# A nanobody against the sulfurtransferase TusA

An aspartate on the N-terminal loop of TusA, a sulfurtransferase from Rhodobacterales, sits among several side chains of the starting nanobody. Beside it, the target's strands present a mix of charged and hydrophobic residues. The structures here are predictions, and every outcome comes from a computed assessment of their interfaces, not from measurement.

Target: MDSVETIDATGLLCPLPVLKLRKRLKSLAPGDCIEMLADDPAAIVDVPHFCTEAGHELLAATEKSGVQVYIVRKAVADIPTP

Starting nanobody: QVQLQESGGGLVQAGGSLRLSCAASGRTDSIRRMGWFRQAPGKEREFVAAIYLEFGYPNYADSVKGRFTISRDNAKNTVYLQMNSLKPEDTAVYYCAAKSYDSIYNEYKYWGQGTQVTVSS

Numbering runs sequentially along each chain, without an antibody scheme. The aspartate is target Asp2, met by the nanobody's Arg33, Phe47, Lys99 and Tyr108. Nanobody Arg32 and Tyr52 converge on target Glu35. Each mutant is made from the current lead, initially this design, and compared with it.

## Arginine 33 to lysine and isoleucine 104 to lysine

This pair gives a predicted gain and becomes the current lead. In CDR1, Lys33 keeps the arginine's salt bridge to target Asp2. In CDR3, Ile104 only grazes target Asp8 and Leu37, and Lys104 has no stable partner. Nanobody Asn59 gains hydrogen bonds to target Asp2 and Ser3, which may help, but neither mutation can be credited alone.

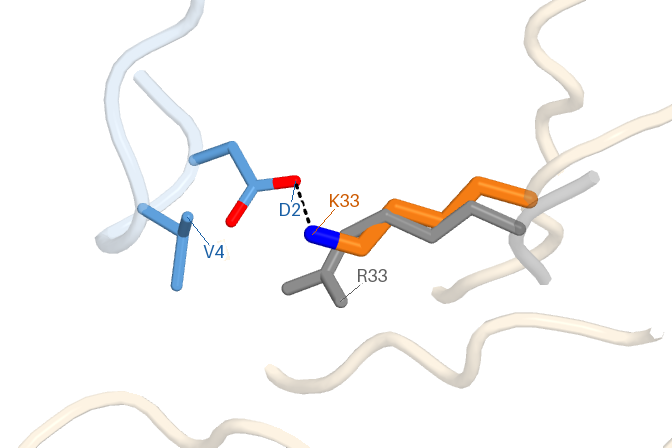
Arginine 33 to lysine near target Asp2 and Val4, with the old side chain gray, the new one orange and target residues blue. Throughout, dashed lines are the polar contacts of just the one model drawn; the description keeps to bonds found in a majority of the models.

## Serine 103 to lysine

Predicted affinity is essentially unchanged, so the current lead stays. Ser103 in CDR3 rests against target Thr10, while lysine makes no lasting contact, suggesting that the serine contributes little.

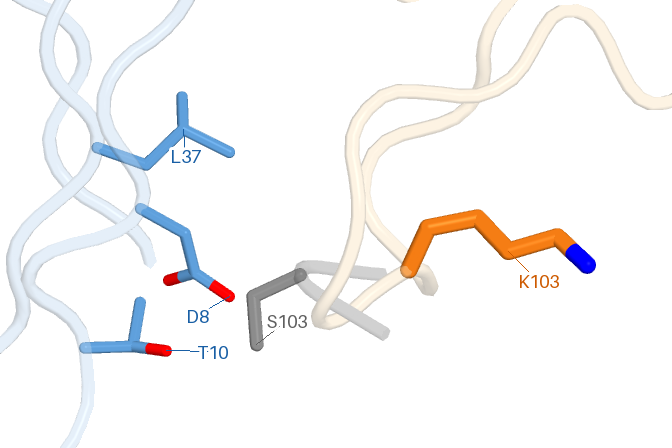
Serine 103 to lysine, with target Asp8, Thr10 and Leu37.

## Tyrosine 108 to histidine

Histidine brings a large predicted loss. Tyr108 in CDR3 lies against target Asp2 and hydrogen-bonds to it, whereas the mutant cannot be placed reliably on the target. The shorter histidine probably lacks the reach of the tyrosine hydroxyl.

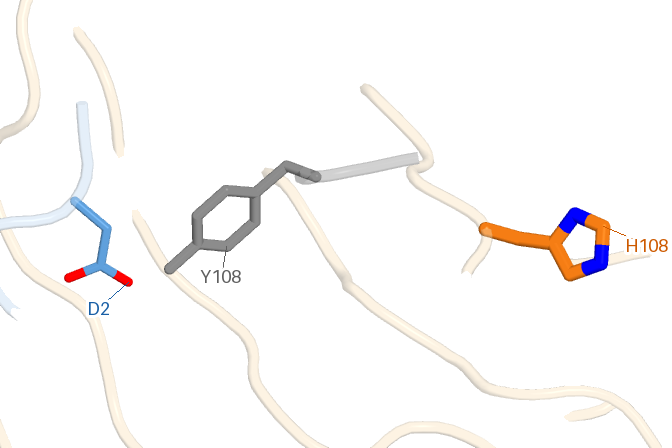
Tyrosine 108 to histidine near target Asp2, overlaid on the earlier pose.

## Serine 103 to glutamine

Predicted binding is about the same, and serine stays. Glutamine trades the contact with target Thr10 for a glancing one with Leu37, apparently an even exchange.

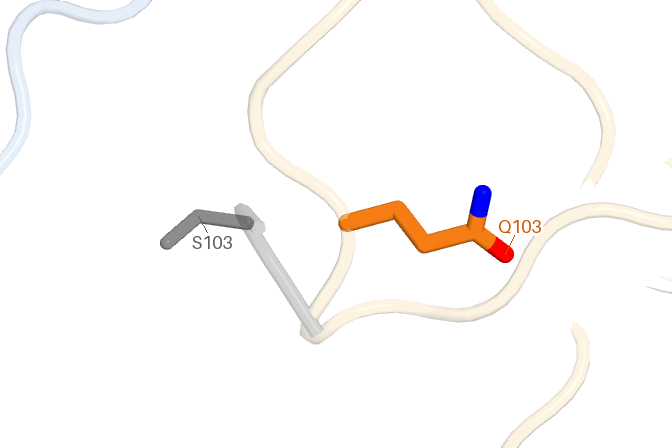
Serine 103 to glutamine, with the earlier nanobody overlaid on the new pose.

## Serine 103 to tyrosine

This mutation is computed to be neutral and is not kept. The ring gives up target Thr10 without finding another partner, although nanobody Glu54 now touches target Thr62. Position 103 seems tolerant of both size and charge.

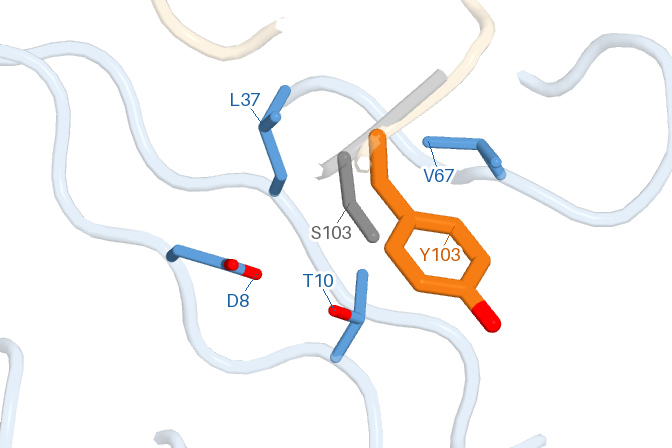
Serine 103 to tyrosine, with target Asp8, Thr10, Leu37 and Val67.

## Asparagine 59 to tryptophan

Predicted affinity falls sharply. Asn59 in CDR2 hydrogen-bonds to target Asp2 and Ser3 and sits against Val4, and with tryptophan the modelled complex becomes uncertain. A bulky indole probably cannot reproduce the small amide's close polar fit to this loop.

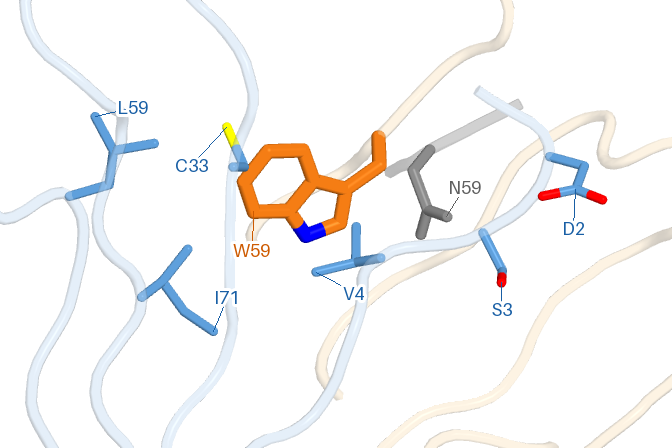
Asparagine 59 to tryptophan, with target Asp2, Ser3, Val4 and Ile71.

## Alanine 50 to asparagine and tyrosine 101 to valine

Together these are computed to be strongly unfavorable, and no dependable binding geometry emerges. Ala50 in CDR2 just brushes target Asp2, while Tyr101 in CDR3 lies over target Lys64 and Val69. Asparagine may crowd the loop, valine may be too short to cover the strands, or both.

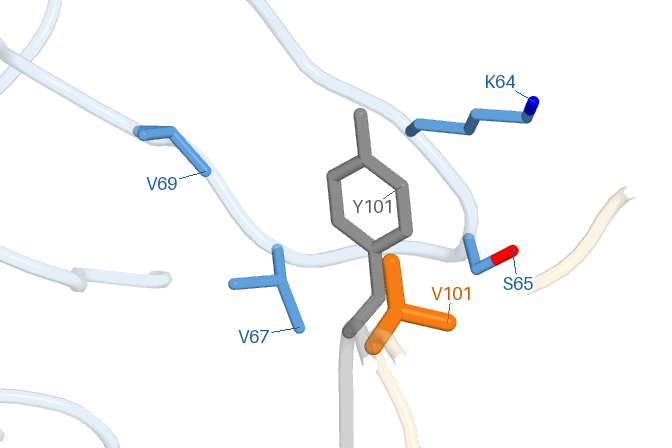
Tyrosine 101 to valine near target Lys64, Val67 and Val69, overlaid on the earlier pose.

## Tyrosine 52 to aspartate

Predicted binding is weaker. Tyr52 in CDR2 hydrogen-bonds to target Glu35 and leans on both it and Ile71. Aspartate still touches Ile71 but puts a negative charge beside Glu35, a likely repulsion. The nanobody shifts, its Lys33 leaving target Asp2 for Glu35 and its Asp29 losing a backbone hydrogen bond to target Lys64.

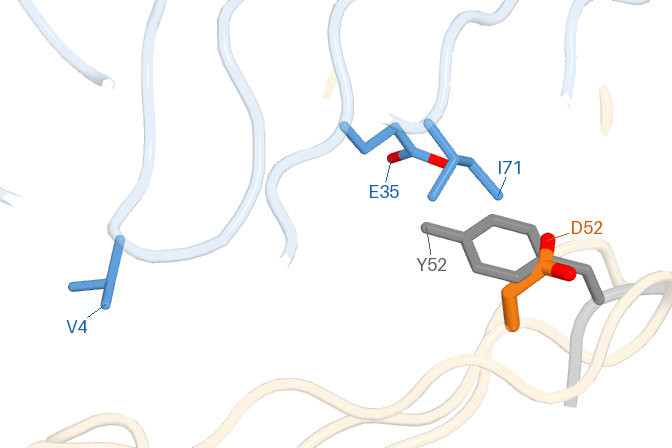
Tyrosine 52 to aspartate, with target Val4, Glu35 and Ile71.

## Tyrosine 52 to lysine

The result is a large predicted loss, with no trustworthy pose. Lysine might seem a natural partner for target Glu35, but nanobody Arg32 already pairs with that carboxylate. The ring's fit against Glu35 and Ile71 appears to matter more than added charge.

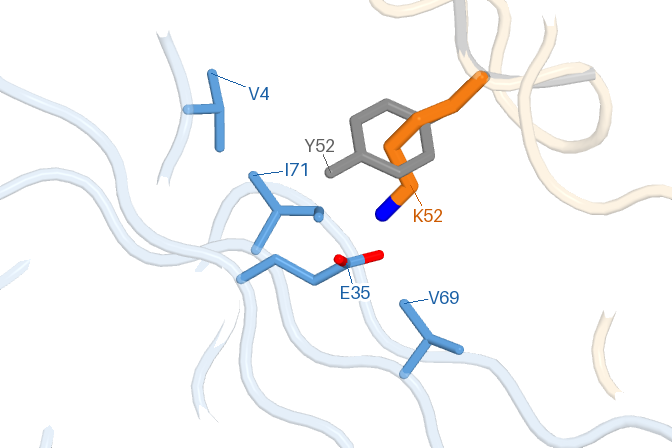
Tyrosine 52 to lysine near target Glu35 and Ile71, overlaid on the earlier pose.

## Tyrosine 52 to serine and serine 103 to arginine

Predicted affinity falls for this pair. Ser52 loses target Glu35 and scarcely reaches Ile71, while Arg103 gives up target Thr10. The nanobody shifts again, its Lys33 moving from target Asp2 to Glu35. Given the tolerance at 103, the missing ring is the likelier cause, though it is not tested alone.

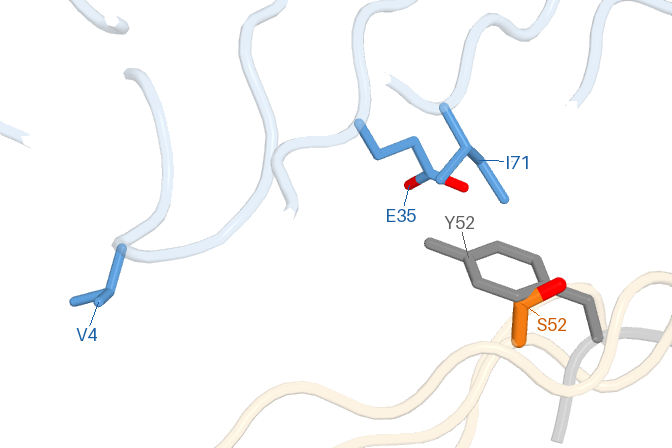
Tyrosine 52 to serine, with target Val4, Glu35 and Ile71.

## Tyrosine 105 to glycine

Predicted binding is stronger, and this mutant becomes the current lead. Tyr105 in CDR3 has no consistent target contact, and glycine only skims target Thr6. Its neighbors change more: Lys104 now meets target Asp8 and Leu37, and Asn106 meets target Met1. Removing the ring, or freeing the backbone, may let the loop settle closer.

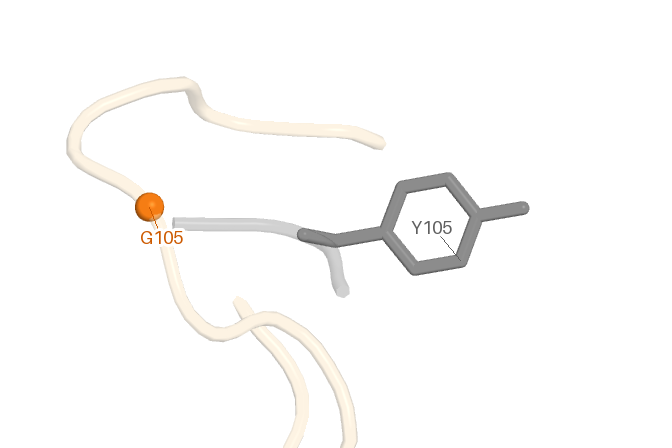
Tyrosine 105 to glycine, with the earlier nanobody overlaid on the new pose.

## Phenylalanine 55 to threonine

Threonine yields a predicted gain and is carried into the current lead. Phe55 in CDR2 spreads over target Ala60, Ala61, Thr62 and Ile71, while threonine keeps only Ala60. The nanobody also loses its new contacts with target Leu37 and Met1, but its Glu54 comes against target Lys64. The smaller side chain may ease that approach, though the contacts do not fully explain the gain.

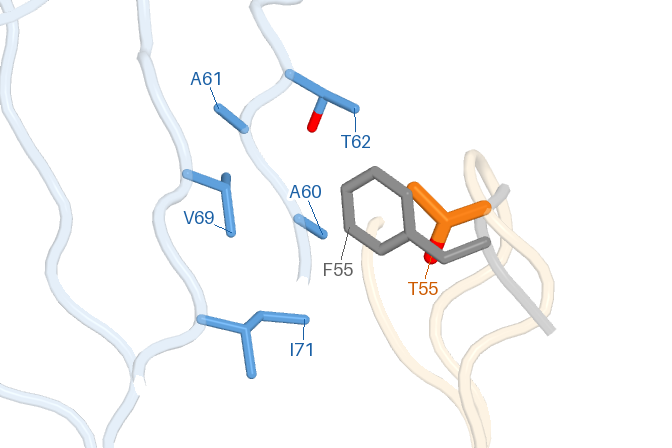
Phenylalanine 55 to threonine, with target Ala60, Ala61, Thr62 and Ile71.

## Tyrosine 52 to tryptophan and asparagine 106 to glutamate

Predicted affinity holds level, and neither mutation is kept. Trp52 preserves the hydrogen bond to target Glu35 and the contact with Ile71, and also reaches Val4. In CDR3, Glu106 loses the asparagine's hydrogen bond to the target's Thr6 backbone and sits near the like-charged Glu5. Opposing effects may cancel, or both may be small.

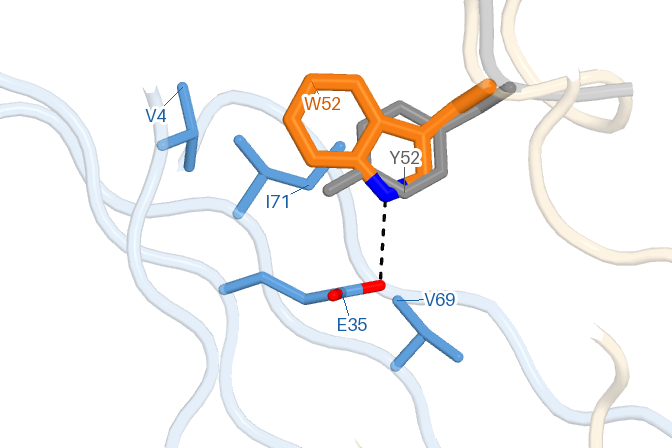
Tyrosine 52 to tryptophan, with target Val4, Glu35, Val69 and Ile71.

## Arginine 32 to tyrosine

This mutation is computed to be unfavorable. Arg32 in CDR1 forms a salt bridge with target Glu35 and lies against Leu37. Tyrosine offers a neutral hydrogen bond to Glu35 and touches Val69 instead, and nanobody Glu54 loses its salt bridge to target Lys64. Nanobody Lys99 and Asp29 pair with Glu35 and Lys64 respectively, but apparently do not compensate.

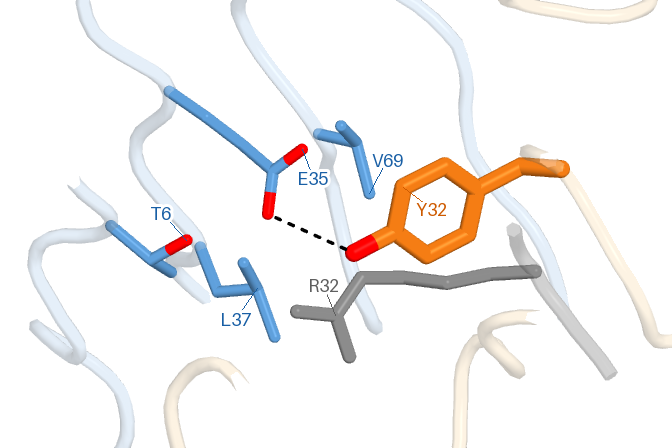
Arginine 32 to tyrosine, with target Thr6, Glu35, Leu37 and Val69.

## Lysine 99 to tyrosine and asparagine 106 to lysine

Predicted binding is far weaker, and the nanobody's placement becomes unreliable. Both original CDR3 residues hydrogen-bond to target Thr6, Asn106 to its backbone. Replacing them together plausibly undoes that attachment, but their shares cannot be separated.

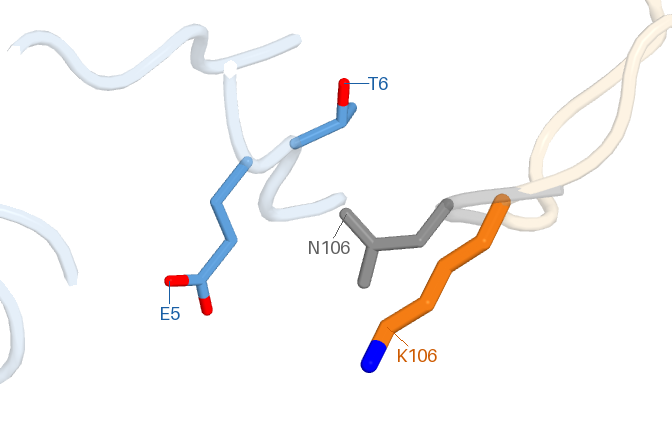
Asparagine 106 to lysine, with target Glu5 and Thr6.

## Glycine 105 to tyrosine

Restoring tyrosine causes a predicted loss. It finds no firm partner in place of glycine's light touch on target Thr6, and nanobody Glu54 sits less snugly against target Lys64. Glycine is thus favored with either phenylalanine or threonine at 55, probably through the loop's shape.

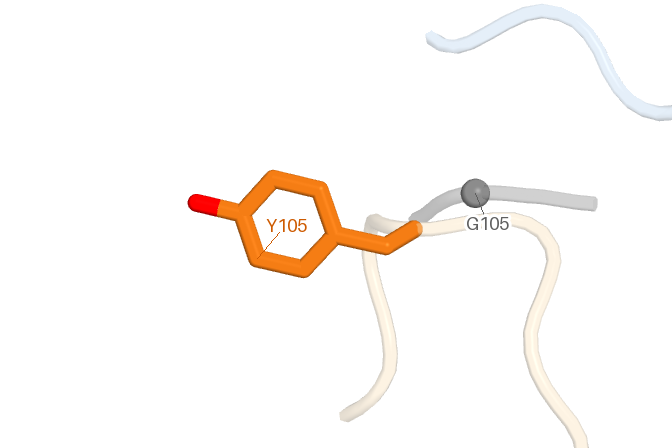
Glycine 105 to tyrosine in close-up.

## Tyrosine 101 to methionine

Predicted affinity falls. Methionine touches the same target residues as tyrosine, Lys64, Val67 and Val69, but nanobody Glu54 loses its salt bridge to Lys64. The flat ring may hold that lysine in position better than a flexible chain does.

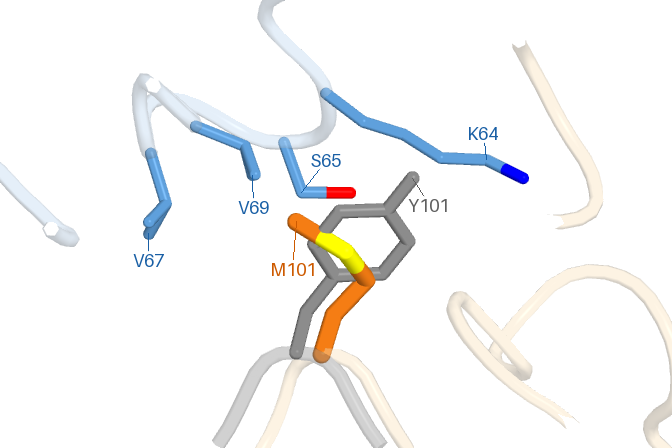
Tyrosine 101 to methionine, with target Lys64, Val67 and Val69.

## Tyrosine 52 to arginine

Arginine is computed to be highly unfavorable and leaves the pose unresolved. As with lysine, a positive charge apparently cannot replace a ring that both hydrogen-bonds to target Glu35 and covers Ile71.

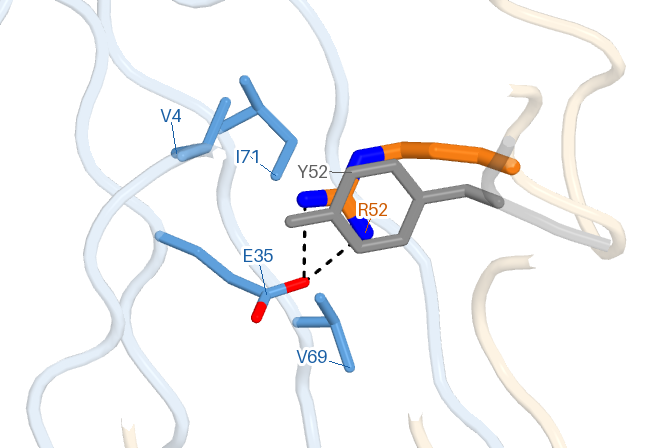
Tyrosine 52 to arginine near target Glu35 and Ile71, overlaid on the earlier pose.

## The final design

The best design carries arginine 33 to lysine, phenylalanine 55 to threonine, isoleucine 104 to lysine and tyrosine 105 to glycine. Its interface is confidently modelled, and its predicted binding is much stronger than the starting nanobody's.

Final nanobody: QVQLQESGGGLVQAGGSLRLSCAASGRTDSIRKMGWFRQAPGKEREFVAAIYLETGYPNYADSVKGRFTISRDNAKNTVYLQMNSLKPEDTAVYYCAAKSYDSKGNEYKYWGQGTQVTVSS

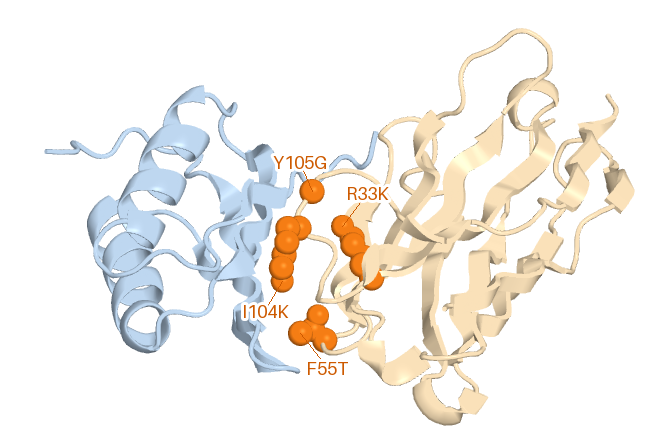
The final complex, with the target pale blue, the nanobody pale orange and the changed side chains as orange spheres.

## What TusA wants from a binder

The predictions favor a close polar fit around target Asp2, with the nanobody's Lys33 supplying charge and its Asn59 and Tyr108 supplying hydrogen bonds. At target Glu35, they favor arginine at nanobody position 32 and an aromatic hydrogen-bond donor at 52 that also covers target Ile71. Tyrosine serves there, and tryptophan appears tolerated in the one combination tried.

Around target Lys64, the models prefer the nanobody's Tyr101 ring, with Glu54 forming a salt bridge alongside. Nanobody Lys99 and Asn106 hold target Thr6 and are best not replaced together. Small residues, threonine at 55 and glycine at 105, are favored over aromatics, while 103 is permissive.

The predictions argue against either charge at 52, tryptophan at 59, histidine at 108, and giving up the arginine at 32 or the ring at 101.